Nanobody substitutions at an acetolactate synthase interface

The target is acetolactate synthase from Gammaproteobacteria.

Target sequence: MTQHTLTIQATSRPELLERVLRITRHRGFMVKQFSMAHSEDCQSVDIEVTVDSERPISALYHQLDKLWDVNGVTILEQQQKQQISA

Starting nanobody, numbered sequentially along the chain: EVQLVESGGGVVQPGGSLRLSCAASGFTFSYVSMSWVRQAPGKGPEWVSWINDRGDKTFYADSVKGRFTISRDNSKNTLYLQMNSLRPEDTALYYCATDAGFLRRIYSSSQGTLVTVSS

Modelled complex:
């Protein structure tokens, strides 16, 4: 098992969270930590998810990156350092 | 180990242009969204621009829209910021950072390169 963290920036839609979690589980990745926040206008969502799997993280990355409402996916190698004002 | 090294700063007159570069190593650059952040003397950090992992979506702070262009070359592991029509208020330390999406979270950042815009 190898642990990875991804960030997902996407357009906010009712089914987005369910779809992200469904893809993650269906592809054999176990969620260890999850956080989500909407933008102030509630049109966008930013998701940070930490997963475990025997599968390469690139497989999950490519599945998420294909989603119409996903603007970008990032595979992280390190924990969050800081947050700056918008 | 993640490394981000920027270059291209300097002194320029108002109305001038500069191009900043940020060389990345120690991670797969094409899987990572990137930002430019600046910090003017005596002020806190200010997000400038963001580009997604693929390079096909960008966002800019209102103060730089139409003057600055973020871009990336994933084959060279390099992030760029083209700064045109520079103003004295653009004077700041500029650094590149991993992600800083609309939540403005920074996971890795460079040391910074000084841009001074003065007569």
């Amino acid at each position: 098992m190898t642990q990875h963290t991804l960030t997902i920036q996407a357009t906010s839609r009712p089914e987005l969270l369910e779809r992200v979690l469904r893809i993650t589980r269906h592809r054999g990745f176990m969620v260890k930590q999850f956080s989500m926040a909407h933008s102030e206008d509630c049109q966008s969502v930013d998701i940070e998810v930490t997963v475990d799997s025997e599968r390469p993280i690139s497989a999950l990355y490519h599945q998420l990156d294909k989603l119409w409402d996903v603007n970008g996916v990032t595979i992280l190698e390190q924990q969050q350092k800081q947050q700056i004002s918008a | 180990e993640v490394q981000l090294v920027e270059s291209g700063g300097g002194v320029v007159q108002p109305g001038g242009s500069l191009r900043l570069s940020c060389a990345a190593s120690g991670f797969t650059f094409s899987y990572v969204s990137m930002s430019w952040v600046r910090q003017a003397p005596g002020k806190g950090p200010e997000w400038v621009s963001w580009i997604n992992d693929r390079g096909d979506k960008t966002f800019y702070a209102d103060s730089v829209k139409g003057r600055f262009t973020i871009s990336r070359d994933n084959s060279k592991n390099t992030l760029y910021l083209q700064m045109n029509s520079l103003r004295p208020e653009d004077t700041a330390l500029y650094y590149c950072a991993t992600d800083a999406g609309f939540l403005r979270r920074i996971y890795s950042s460079s040391q910074g390169t000084l841009v001074t815009v003065s007569s």

All structures and changes in binding described here are computed predictions, not measurements.

1. Taken alone, the V32I mutant may well bind the target less tightly than the starting design. Val32, in the binder's first complementarity-determining region (CDR1), rests against Thr74 on a target strand. Isoleucine keeps the branched, nonpolar character and adds a carbon, but the mutant cannot be placed reliably on the target, so crowding is only a possible explanation. The starting sequence remains the working design.

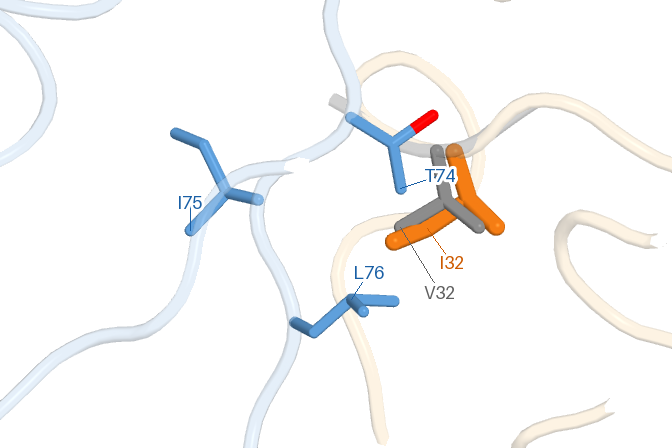
V32I, with the old side chain in gray, the new one in orange, and target residues Thr74, Ile75 and Leu76 in blue. The close-ups each come from a single predicted structure, whose polar contacts are dashed; the description keeps to bonds found in a majority of the models.

2. Modeling suggests that, with S33D, the binder loses much of its affinity. Ser33 of CDR1 hydrogen-bonds to target Thr74 through both its backbone and its hydroxyl. The aspartate mutant has no dependable bound structure. A larger, charged group may be hard to accommodate so close to the target strand, where it would have to shed water. Serine stays.

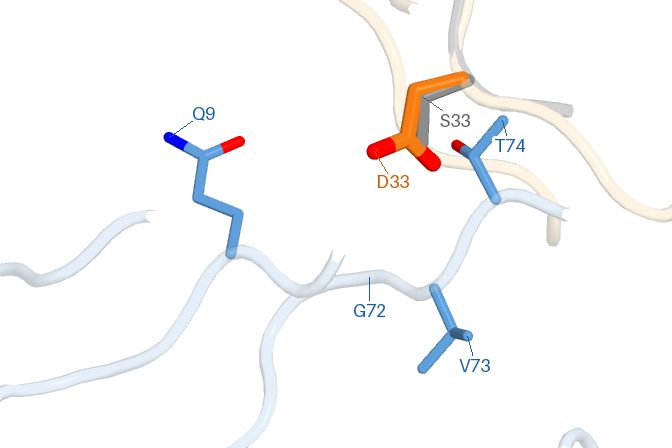
S33D laid onto the earlier design's pose, beside target Gln9, Gly72, Val73 and Thr74.

3. The predicted effect of Y31V is strongly unfavorable for binding. Tyr31, also in CDR1, lies against target Tyr61 on a helix and Ile75 on a strand, and its backbone hydrogen-bonds to that of Ile75. No trustworthy arrangement emerges for the mutant. Valine is plausibly too short to bridge helix and strand as the ring does, and the substitution is dropped.

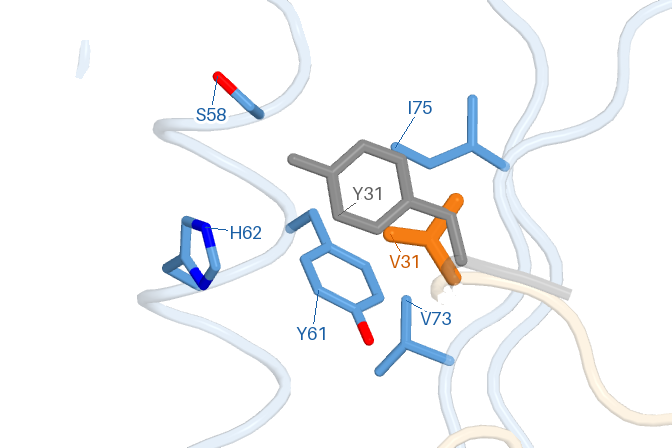
Y31V laid onto the earlier design's pose, among target Ser58, Tyr61, His62, Val73 and Ile75.

4. For Y31I, the computed verdict is a large destabilization of binding. Isoleucine offers more nonpolar surface than valine, but lacks the flat aromatic face that binder Tyr31 presents to target Tyr61 and Ile75. The mutant's placement is again uncertain, so its contacts cannot be read. The outcome suggests that hydrophobicity alone is insufficient, and tyrosine stays.

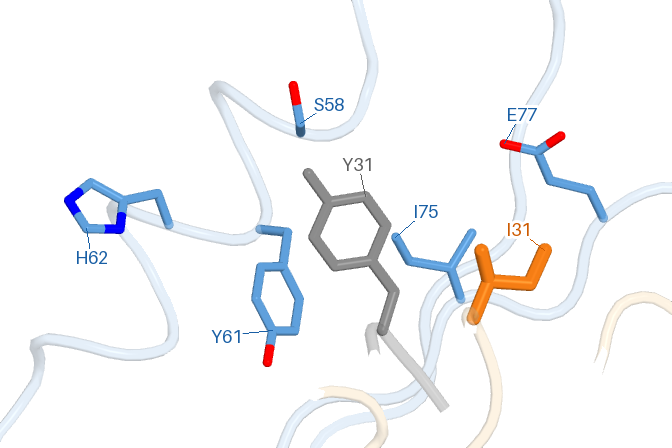
Y31I with target Ser58, Tyr61, His62, Ile75 and Glu77.

5. On its own, G101P is predicted to make binding far tighter than in the working design. Neither residue at this CDR3 position has much direct contact: glycine grazes target Gln9, and proline grazes target Asp46. Elsewhere, binder Phe27, Ala100 and Leu103 gain packing against target Glu77, Asp46 and Ser35, respectively. Binder Pro45 and Ile106 lose their packing on target Ile84, and binder Asp99 loses its hydrogen bond to target Thr7. Proline restricts a backbone that glycine leaves flexible, so it may hold the loop in a shape that suits the target's strands. G101P enters the working design.

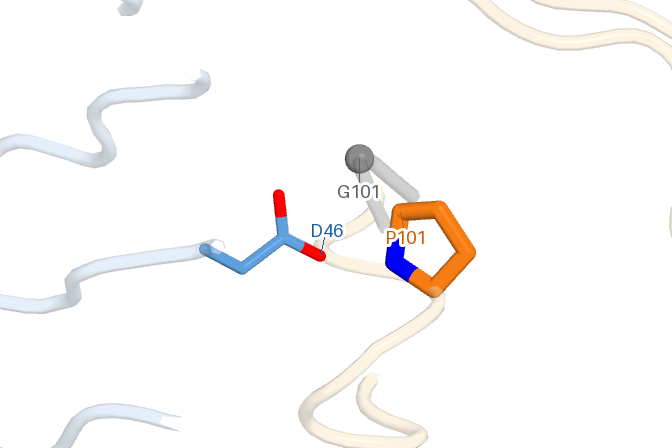
G101P near target Asp46, with the old binder laid onto the new pose.

6. With D53N, modeling suggests that the binder retains about the same affinity. Asp53 of CDR2 hydrogen-bonds to target Tyr61 and the Val73 backbone and leans on the Tyr61 ring, but sits near the like charge of target Asp65. Asparagine keeps those hydrogen bonds and adds a bond to Asp65, while giving up the packing on Tyr61. The gain and loss may offset each other. The substitution is not carried forward.

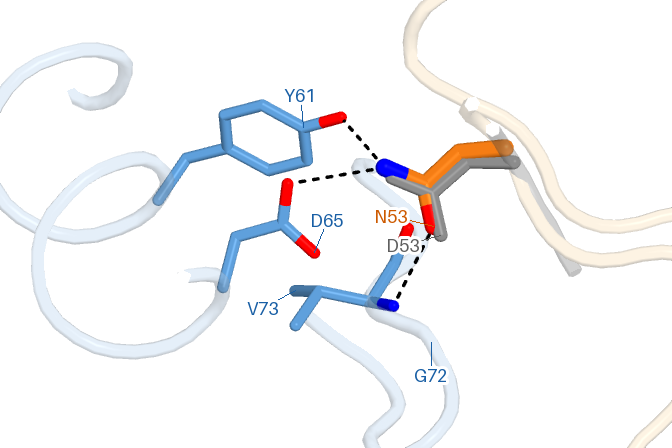
D53N with target Tyr61, Asp65, Gly72 and Val73.

7. The predicted effect of D53Q is favorable for binding. Like asparagine, glutamine replaces the charge opposition at target Asp65 with a hydrogen bond and preserves the bonds to Tyr61 and the Val73 backbone. Longer by a methylene, it also stays against Tyr61 and adds packing on Val73. The comparison suggests that a neutral amide helps here when it has the reach to pack as well. The working design becomes D53Q+G101P.

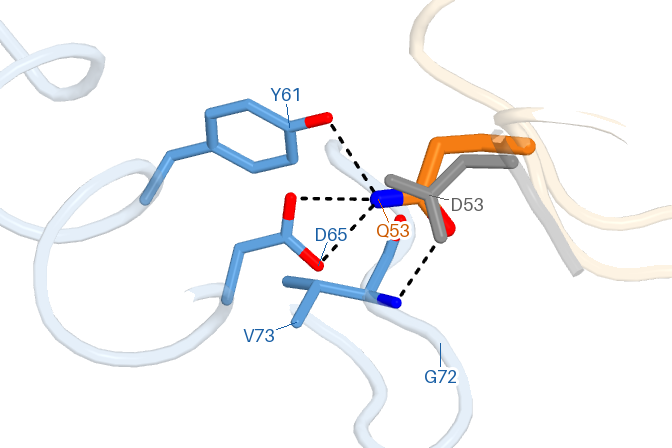
D53Q with target Tyr61, Asp65, Gly72 and Val73.

8. For K57R, the computed verdict is neutral for binding. In the working design, Lys57 of CDR2 rests against target Asn71. Arginine keeps the positive charge and exchanges that packing for a hydrogen bond to the same residue. Such a bond may earn little if water can serve equally well as a partner. Lysine is retained.

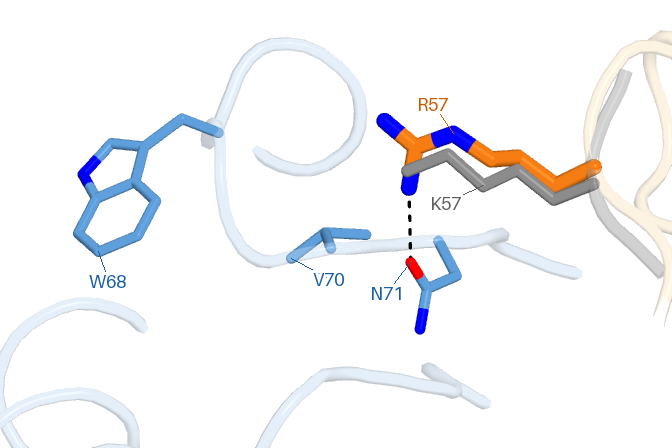
K57R with target Trp68, Val70 and Asn71.

9. Taken alone, the Y31L mutant is expected to bind far less tightly than the working design. Binder Tyr31 still lies against target Tyr61 and Ile75, whereas the leucine mutant yields no credible complex. Unlike valine and isoleucine, leucine does not branch next to the backbone, so that feature cannot account for all three results. Loss of the large phenolic ring is the likelier common cause, and tyrosine stays.

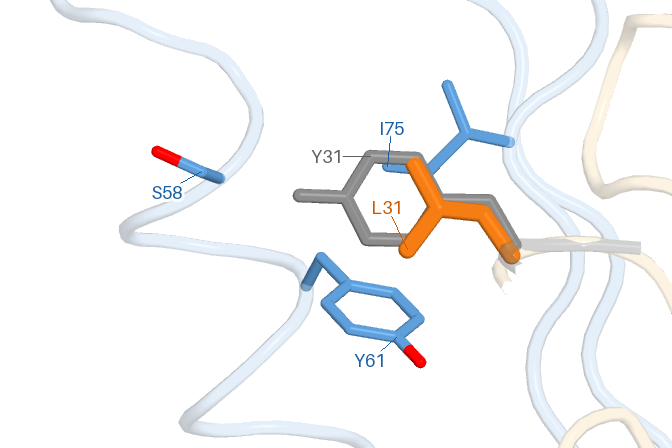
Y31L laid onto the earlier design's pose, beside target Ser58, Tyr61 and Ile75.

10. Modeling suggests that, upon S33A, the binder gains affinity. Alanine keeps the backbone hydrogen bond to target Thr74 and gives up the bond made by the serine hydroxyl, so the contacts alone do not explain the gain. Perhaps the hydroxyl costs more to strip of water than its bond repays. A preference for a small, nonpolar residue would also fit the result with aspartate. S33A joins the working design.

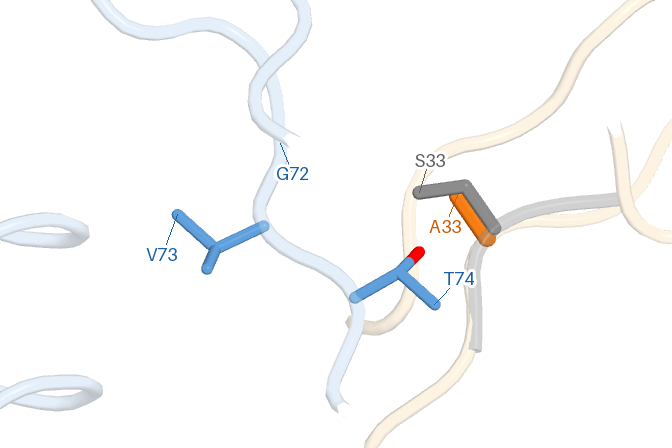
S33A with target Gly72, Val73 and Thr74.

11. The predicted effect of L103F is strongly unfavorable for binding. Leu103 of CDR3 lies across the target strand segments Ser35 to Ala37 and Asp46 to Glu48, and phenylalanine touches the same residues. The differences appear nearby. Binder Arg105 loses its hydrogen bond to target Ser35, and binder Tyr107 loses its packing on target Thr7 and its bond to Glu48, while picking up contact with Gln82. The bulkier ring may displace these neighbors, so leucine's advantage could lie in leaving them room. Leucine is retained.

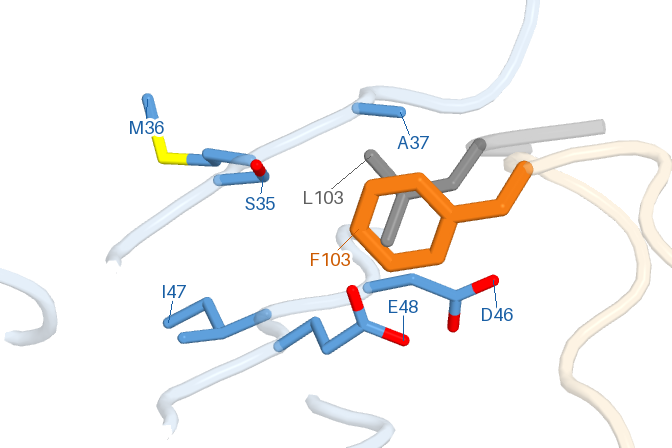
L103F with target Ser35, Met36, Ala37, Asp46, Ile47 and Glu48.

12. For K57R, now in the presence of Ala33, the computed verdict is again neutral. This time arginine keeps lysine's packing on target Asn71 and adds hydrogen bonds to Asn71 and the Val70 backbone. The added contacts bring no clear benefit, perhaps because ordering a long, well-hydrated side chain has its own cost. The working design keeps lysine.

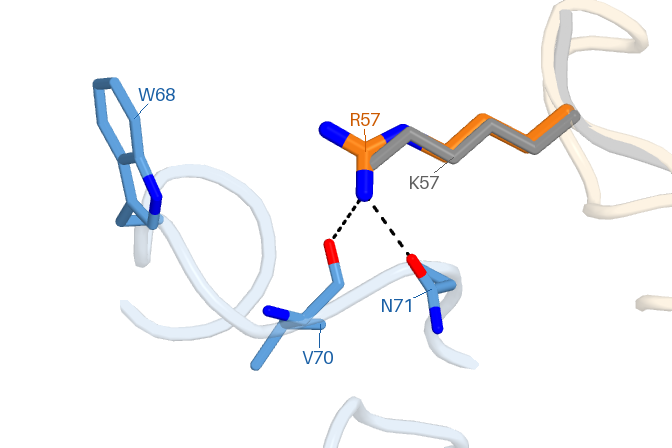
K57R beside target Trp68, Val70 and Asn71.

13. By itself, the reversion P101G is predicted to leave binding far weaker than in the working design. Proline only brushes target Asp46, whereas glycine forms a backbone hydrogen bond to it. However, binder Trp50, Ala100 and Phe102 lose their packing on target Gly72, Asp46 and Ala37, respectively. Together with mutant 5, this supports the inference that proline acts through the shape of the loop. Proline stays.

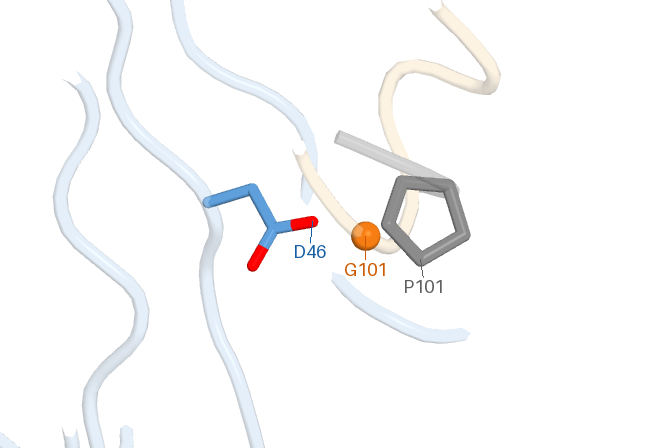
P101G beside target Asp46.

14. Modeling suggests that Y107L costs the binder much of its affinity. Tyr107, near the end of CDR3, nestles against target Thr7, Glu48, Leu76 and Gln80 and hydrogen-bonds to Glu48. Leucine makes only glancing contact with target Gln80 and Gln82 to Ile84, and the bond from binder Arg105 to target Ser35 disappears. Leucine appears to lack both the reach and the polar tip that this site rewards. It is not adopted.

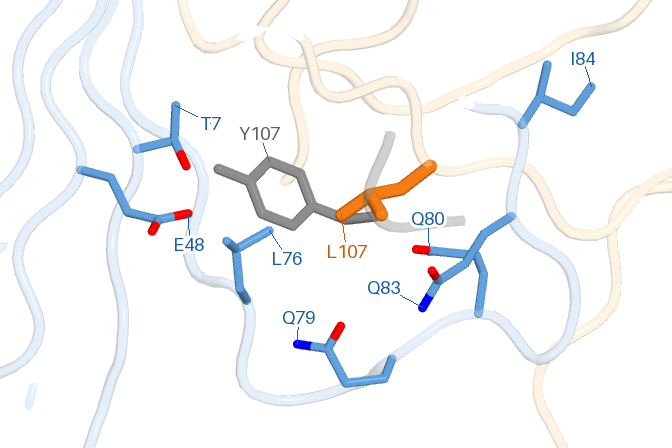
Y107L with target Thr7, Glu48, Leu76, Gln79, Gln80, Gln83 and Ile84.

15. The predicted effect of Y107F is also strongly unfavorable. Phenylalanine lacks only the hydroxyl that bonds to target Glu48, yet it keeps no consistent contact with the target. Binder Trp50 and Phe102 lose packing on target Gly72 and Val45, respectively, and binder Arg105 again loses its bond to target Ser35. The hydroxyl probably anchors the ring, and may steady the surrounding interface with it. Tyrosine stays.

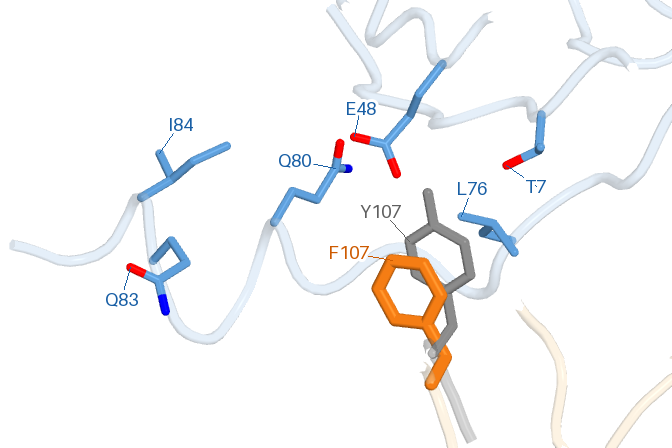
Y107F with target Thr7, Glu48, Leu76, Gln80, Gln83 and Ile84.

16. For F102S, the computed verdict is a large destabilization of binding. Phe102 of CDR3 covers target Ala37 to Ser39 and Ser44 to Asp46, and its backbone bonds to Asp46. Serine keeps that bond and adds others to Asp46 and the Ser39 backbone, but its packing shrinks to Ala37 and Asp46. Binder Arg105 also loses its bond to target Ser35, and binder Tyr107 its contact with target Thr7. The new polar bonds apparently cannot replace the surface buried by the ring, and phenylalanine is retained.

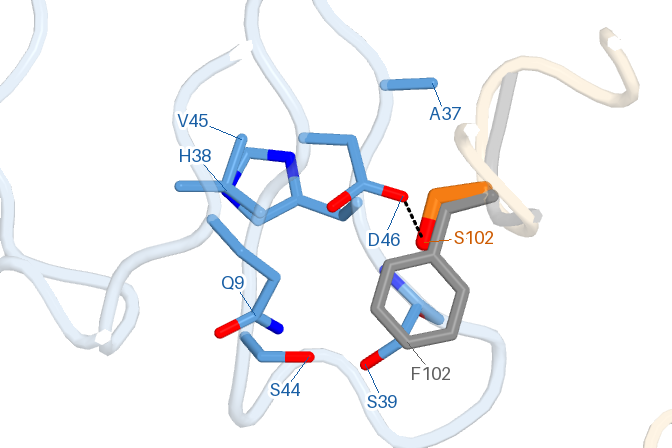
F102S with target Gln9, Ala37, His38, Ser39, Ser44, Val45 and Asp46.

The best design overall is S33A+D53Q+G101P. Its interface is modeled with confidence, and it is predicted to bind far better than the starting nanobody.

Final sequence: EVQLVESGGGVVQPGGSLRLSCAASGFTFSYVAMSWVRQAPGKGPEWVSWINQRGDKTFYADSVKGRFTISRDNSKNTLYLQMNSLRPEDTALYYCATDAPFLRRIYSSSQGTLVTVSS

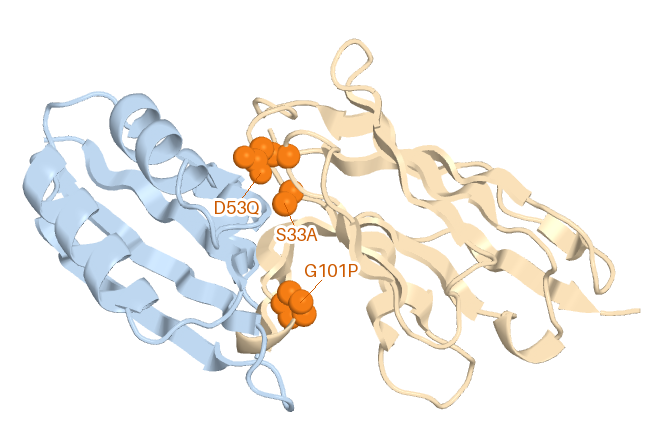
The final complex, with the target in pale blue, the binder in pale orange, and the side chains changed by S33A+D53Q+G101P as orange spheres.

Against this target, the predictions favor a CDR3 with proline at 101, probably to set its shape, a broad phenylalanine ring at 102, and leucine at 103 lying across the target strands. Position 107 calls for tyrosine, whose hydroxyl meets target Glu48 alongside the salt bridge from binder Arg105. In CDR1 they favor tyrosine at 31 against target Tyr61 and Ile75, with valine at 32 and a small alanine at 33 beside target Thr74. In CDR2 they favor glutamine at 53, neutral and long enough to bond with target Asp65 while still packing, and they accept lysine or arginine at 57.

They disfavor aliphatic replacements at binder position 31, isoleucine's extra bulk at 32, negative charge at 33, glycine at 101, a small polar residue at 102, phenylalanine at 103, and loss of the hydroxyl at 107. Added hydrogen bonds alone are a poor guide to predicted affinity here, so each is best weighed against what happens to the packing around it.